The binder covers a patch of a glutaredoxin family protein from Sessilibacter corallicola, made up of a cysteine-bearing loop, the helices near it and a proline-rich stretch further along the chain. All structures and effects on binding described here are computed predictions, plausible but not measured.

Target sequence: MSGNKQLILFTTVGCTLCNKAKIELWPVLSEFGLTLVEYDIIDSEVLTPLLATRIPAIALNSNLLDAHYLDDLVDSLPVNQSSELTPETPKIPPQLAEQMMCWPFATADVSAWIKSLKSL

Starting binder, 72 residues: NKYIIVFKKLKKNLYKAYVYDENGEELPEYQFLIFVFKGNIYVKPDAGPIDPSEFEKLAKKIIKEFKELLNQ

This is the structural model for those sequences.
């Protein structure tokens, strides 16, 4: 039950960089005994605008998929929409940014990042 | 440079753009994901790093042509 931690990869269909990210992640999964969970961000009204320009991104045992947390995050997002050429990407809240690593990253970067989270 | 852009629909609200030079040769470093969400169009690189000024030019062209594809 409690044992294996999950590494969440935020991705979408057809993402070439996300496939490159999985190559870098495989050794990390073995090193730390992690289960990889791939989440297609297009399935979330909260995560799509937040992560569309930032995938591939990873999080360790993240509450990002927790409905309660996502509801709180929606309340903090800009409500104005624009159909202009390039809308600004919403800023990632700092407490969320501490739980995530965004591309680019290599195996060693991810390993060091995970170790730093356990030390805190 | 004059670029030729080809769009492929991957699923509802998700497209990919492929870029070719004026001679019709694919530029594989210039691939982009396009998300459509609540009236907004998000464009991101999806193959490799791109010079910021070149990305700005390509993104503007991609968005303009993408809107024409959607009958904007």
């Amino acid at each position: 039950m409690s044992g294996n931690k999950q590494l969440i990869l935020f991705t979408t269909v057809g993402c070439t960089l996300c496939n490159k990210a999985k190559i870098e992640l495989w050794p990390v999964l073995s090193e730390f005994g992690l289960t990889l969970v791939e989440y297609d961000i297009i399935d979330s009204e909260v995560l799509t605008p937040l992560l569309a320009t930032r995938i591939p991104a990873i999080a360790l045992n993240s509450n990002l998929l927790d409905a309660h947390y996502l509801d709180d995050l929606v309340d903090s997002l800009p409500v104005n929409q624009s159909s202009e050429l390039t809308p600004e990407t919403p800023k990632i809240p700092p407490q969320l940014a501490e739980q995530m690593m965004c591309w680019p990253f290599a195996t060693a970067d991810v390993s060091a990042w995970i170790k730093s989270l356990k030390s805190l | 440079n004059k670029y030729i852009i080809v769009f492929k629909k991957l699923k509802k609200n998700l497209y990919k753009a492929y870029v070719y030079d004026e001679n019709g040769e694919e530029l594989p470093e210039y691939q982009f994901l396009i998300f459509v969400f609540k009236g907004n169009i998000y464009v991101k690189p999806d193959a490799g790093p791109i010079d910021p000024s070149e990305f700005e030019k390509l993104a503007k062209k991609i968005i303009k042509e993408f809107k024409e594809l959607l009958n904007q």

The binder lays a sheet of strands across the target's T12–C15 loop and the surface around I42, P49 and A52. A binder loop meets the target's T16, L17 and K20, and the binder's helix reaches the target's L85.

## Design 1: F37H+K61E

The binder's F37, in its third strand, rests on the target's E45, T48 and P49, while K61, in its helix, has no lasting contact with the target. What happens when they become histidine and glutamate?

Predicted binding is improved, and both mutations are carried forward. H37 still lies against T48 and P49 and adds hydrogen bonds to E45, including its backbone. E61 stays clear of the target. A ring that can both pack and donate a hydrogen bond plausibly suits this acidic spot, but neither mutation is tested alone, so the credit cannot be assigned.

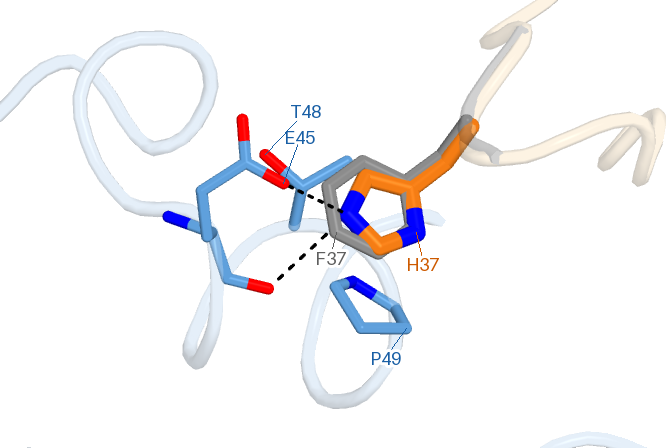
F37H beside the target's E45, T48 and P49, with the old side chain in gray, the new one in orange and target residues in blue. Each close-up shows one of several predicted models, with close polar atoms joined by dashes; some don't hold up in repeat predictions, and the text doesn't count them.

## Design 2: K16L+Q31T

In the binder's second strand, K16 hydrogen-bonds to the target's T16 and the backbone of G14. Binder Q31 only grazes T16. How do leucine and threonine fare in their places?

Predicted binding is greatly reduced relative to the best design so far. L16 just brushes G14, and T31 makes no regular contact. Elsewhere, binder D46 gains a hydrogen bond to target T16, and binder Y42 leaves target P87. Leucine cannot replace lysine's hydrogen bonds, a likely cost, although Q31T may contribute.

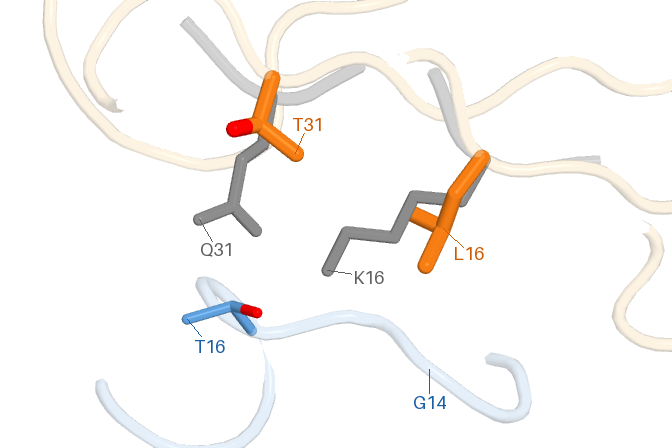
K16L+Q31T near the target's G14 and T16.

## Design 3: D46W+A47Q

The binder's loop residue D46 sits against the target's C15 and T16 and hydrogen-bonds to the backbone of T16 and L17. Its neighbor A47 bonds through its own backbone to the target's K20. What do two larger side chains do here?

They sharply reduce predicted binding, and the binder can no longer be placed with confidence. Tryptophan probably cannot stand in for aspartate against the target backbone, but the glutamate-sized amide next door may also be at fault.

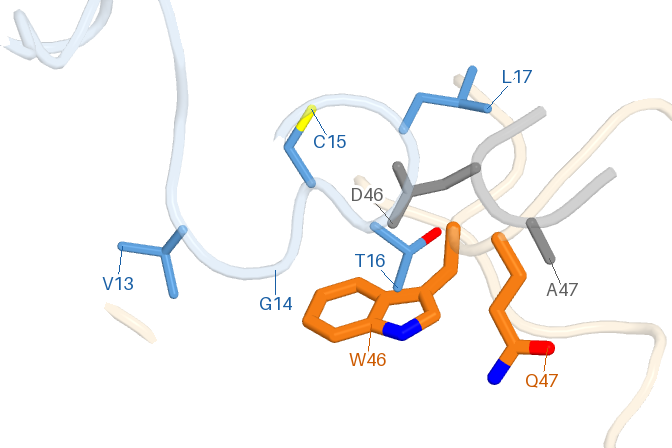
D46W+A47Q by the target's V13, G14, C15, T16 and L17.

## Design 4: F35N+I41M

Binder F35, in the third strand, nestles among the target's T12, I41, I42 and A52. The binder's own I41, in the fourth strand, lightly touches the target's L85, T86 and P87. What follows from putting asparagine and methionine at these sites?

Predicted binding is reduced. N35 keeps only A52. M41 leans on L85 and P87 and pairs its backbone with the target's T86 and E88, and binder G39 and N40 gain contacts nearby. Binder Y42 and I63, however, lose target P87 and T86, respectively. The gains along this edge may not repay the loss of a buried ring, though the two mutations' effects are entangled.

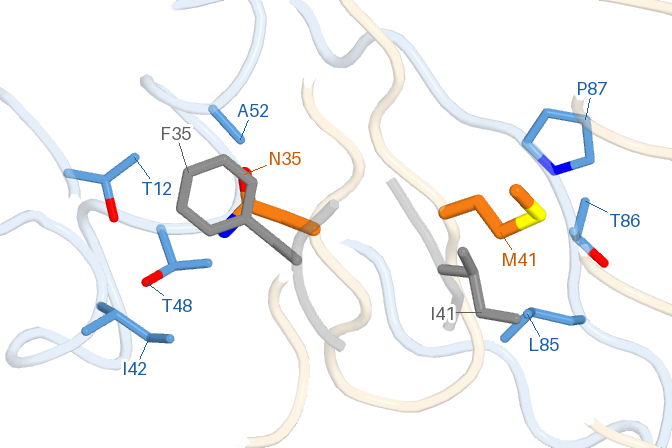
F35N+I41M with the target's T12, I42, T48, A52, L85, T86 and P87.

## Design 5: F35L

This time binder F35 changes alone. Can leucine take over its place among the target's T12, I41, I42 and A52?

Predicted binding is greatly reduced, and no reliable arrangement of the complex emerges. Leucine is hydrophobic, but smaller and branched, so the site may need the reach of a flat ring. The contacts do not establish why this fares worse than the asparagine design, though that one also carries I41M.

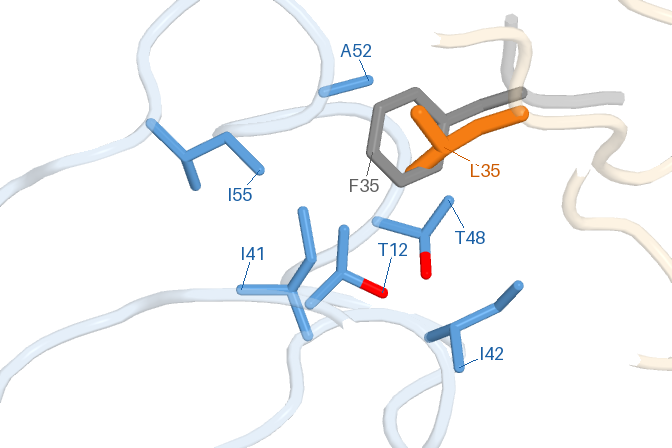
F35L among the target's T12, I41, I42, T48, A52 and I55.

## Design 6: D46N

Binder D46 hydrogen-bonds to the backbone of the target's T16 and L17. What is the effect of asparagine, which has nearly the same shape but no charge?

The result is a large reduction in predicted binding, with the binder's position left uncertain. T16 and L17 begin a helix, where exposed backbone NH groups and the helix dipole favor a negative charge. A carboxylate probably caps this helix in a way that a neutral amide cannot.

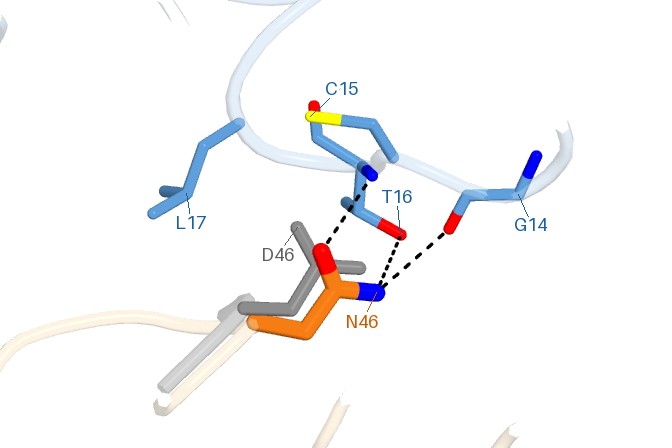
D46N next to the target's G14, C15, T16 and L17.

## Design 7: L33Y

In the binder's third strand, L33 lies against the target's C15. How does the interface respond to tyrosine?

Predicted binding is strongly reduced, and the modelled complex is too uncertain to read contacts from. The space beside the cysteine loop may suit a compact nonpolar side chain better than a longer one with a polar tip.

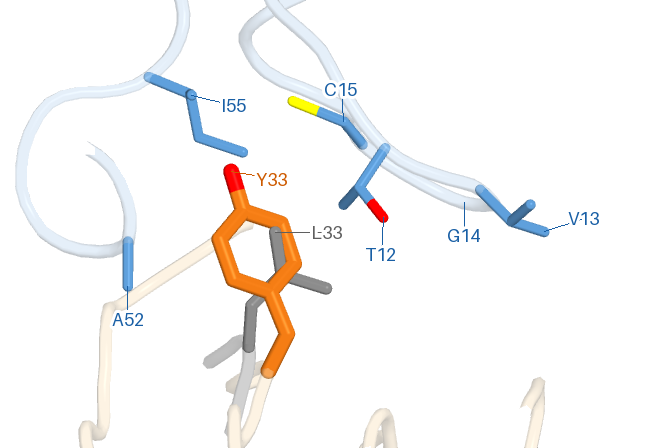
L33Y with the target's T12 through C15, A52 and I55.

## Design 8: D46F

What if binder D46, which touches the target's C15 and T16 and bonds to the backbone of T16 and L17, becomes phenylalanine?

Predicted binding is again greatly reduced, with no dependable placement of the binder. Phenylalanine offers nothing to backbone NH groups. Since asparagine also does poorly, the missing carboxylate is a likelier common cause than bulk.

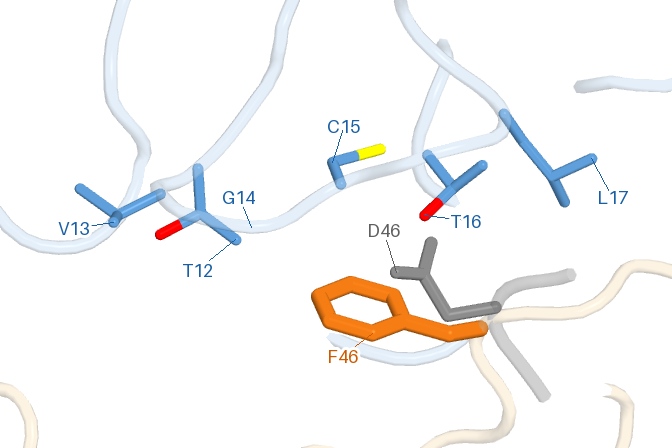
D46F beside the target's T12 through L17.

## Design 9: I63E

From the binder's helix, I63 touches the target's L85 and T86. What does glutamate do in this position?

It reduces predicted binding. E63 holds no persistent contact with the target, presumably because a charged group is a poor partner for L85. The penalty is milder than those beside the cysteine loop, consistent with a supporting contact at the rim.

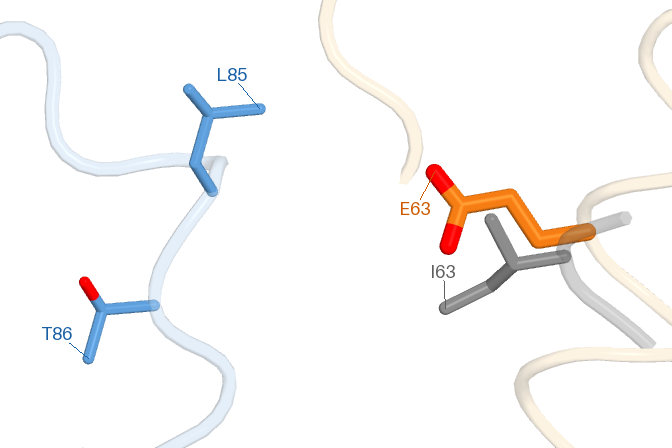
I63E opposite the target's L85 and T86.

## Design 10: A47D

The backbone of binder A47 hydrogen-bonds to the target's K20. How does an aspartate fare this close to the lysine?

Predicted binding is reduced by a wide margin. Yet D47 forms a salt bridge with K20, replacing the backbone bond, and binder D46 gains a hydrogen bond to target T16. These contacts do not explain the result. Possibly the loop accommodates a larger side chain poorly, and an exposed salt bridge returns little.

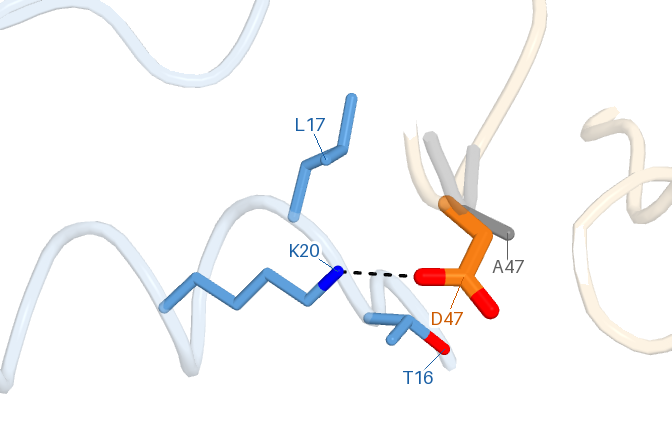
A47D near the target's T16, L17 and K20.

## Design 11: L14M+H37Y

Binder L14, in the second strand, sits on the target's T12 and V13. Binder H37 hydrogen-bonds to the target's E45 and rests on T48 and P49. What comes of methionine and tyrosine here?

This pair greatly reduces predicted binding and yields no trustworthy model of the complex. Methionine may miss leucine's branched fit, or tyrosine may be too long to bond as histidine does. The design cannot distinguish these possibilities.

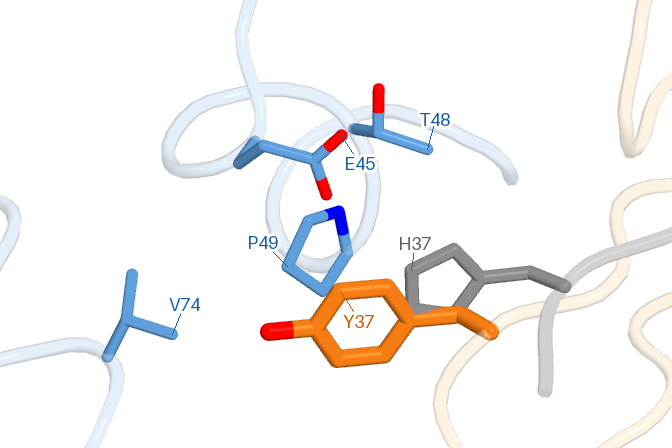
H37Y with the target's E45, T48, P49 and V74.

## Design 12: L14F

Now binder L14 alone changes. How does phenylalanine sit against the target's T12 and V13?

Predicted binding is much reduced, and the binder finds no well-defined position. Both residues are hydrophobic, so shape is the likely issue: leucine seems to fit this part of the loop in a way that a rigid ring does not.

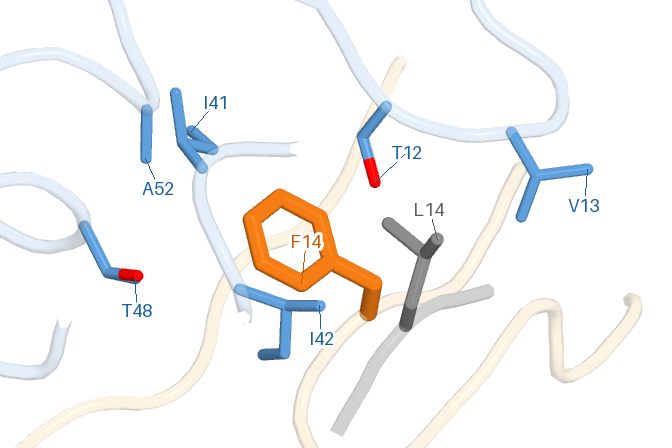
L14F with the target's T12, V13, I41, I42, T48 and A52.

## Design 13: L33K+N40Y

Binder L33 contacts the target's C15, and binder N40, in the fourth strand, lies on the target's P87. What happens with lysine at the first site and tyrosine at the second?

There is a steep reduction in predicted binding, and the binder's placement is unreliable. Like tyrosine at position 33, lysine brings extra length and a polar end to a nonpolar contact. That could be enough, but the part played by N40Y is unknown.

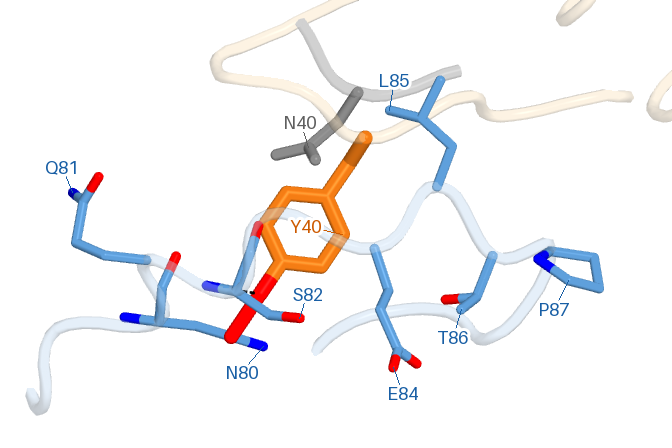
N40Y near the target's N80, Q81, S82 and E84 through P87.

## Design 14: N1G

The binder's first residue, N1, has no sustained contact with the target. Does changing it to glycine matter?

Predicted binding is improved, and this becomes the best design so far. G1 makes no lasting contact either. The one gain is distant, where binder H37 now packs against target E45. The contacts offer no clear link between the mutation and the improvement.

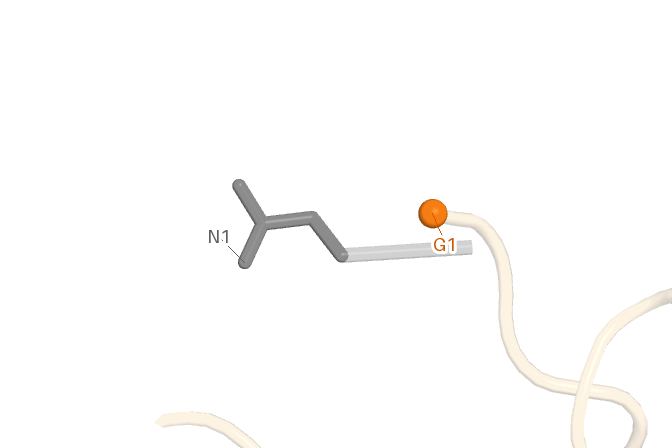
N1G, with the old binder laid onto the new pose and no target residue close enough to be drawn.

## Design 15: A47L

In the binder that now carries G1, A47 still bonds through its backbone to the target's K20. What does leucine do in this loop?

Predicted binding is greatly reduced. L47 keeps the K20 bond and adds packing on target T16, to which binder D46 also gains a hydrogen bond, while binder Y42 loses target T53. So small a loss hardly accounts for the outcome. With glutamine and aspartate also appearing in poor designs, the simplest inference is that position 47 should stay small.

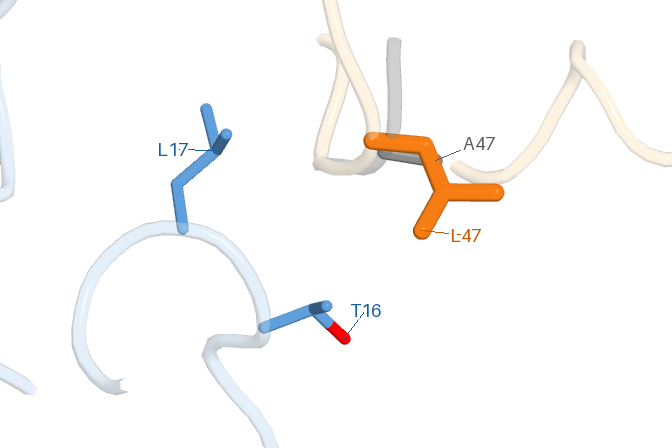
A47L beside the target's T16 and L17.

## Design 16: L14F+N40D

Binder L14 rests on the target's T12 and V13, and binder N40 on its P87. How does phenylalanine at the first site fare when paired with aspartate at the second?

Predicted binding is heavily reduced, with no convincing pose for the binder. L14F has this effect alone in design 12, so it probably suffices here. N40D brings no rescue, and its own effect remains unknown.

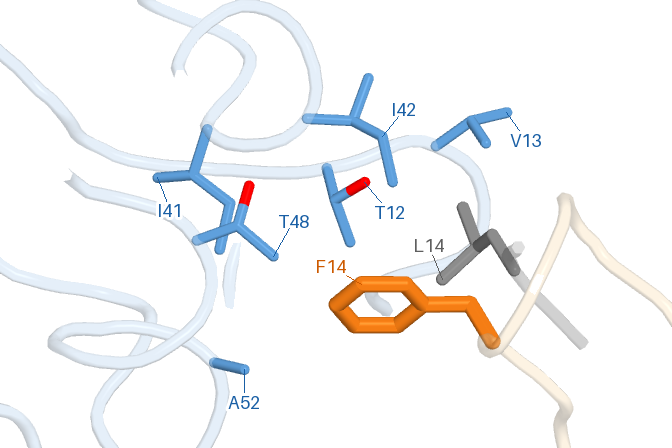
L14F among the target's T12, V13, I41, I42, T48 and A52.

## The resulting binder

The best design overall is design 14, which carries N1G+F37H+K61E. Its predicted binding is greatly improved over the start, and its interface is modelled with confidence.

Final sequence: GKYIIVFKKLKKNLYKAYVYDENGEELPEYQFLIFVHKGNIYVKPDAGPIDPSEFEKLAKEIIKEFKELLNQ

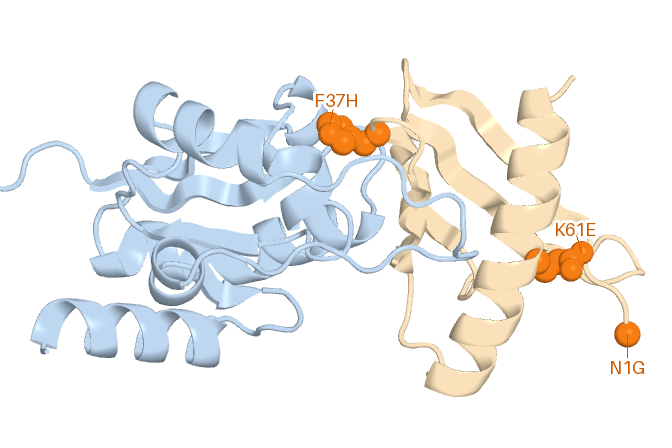
The whole final complex, with the target in pale blue, the binder in pale orange and the side chains that differ from the start as orange spheres.

## What this target wants

The predictions favor a closely fitted nonpolar center: binder L14 on the target's T12 and V13, L33 on its C15, and the aromatic F35 among its T12, I41, I42, T48 and A52. Binder I63 adds a supporting hydrophobic contact with the target's L85 and T86.

Around this center, they favor precisely placed polar groups. Binder position 46 calls for aspartate against the backbone of the target's T16 and L17, with a small alanine beside it at 47. Lysine at binder position 16, bonding to target G14 and T16, and histidine at 37, beside target E45, also look suitable, though the evidence for both comes from paired mutations. Binder L10, K11, Y42 and K44 contact the target too, but are never varied.

The predictions argue against removing the charge at binder position 46, enlarging 47, putting aromatic rings at 14 or 33, shrinking 35 or placing an acid at 63. Even substitutions that look conservative, or that add a salt bridge, can greatly reduce predicted binding on this surface.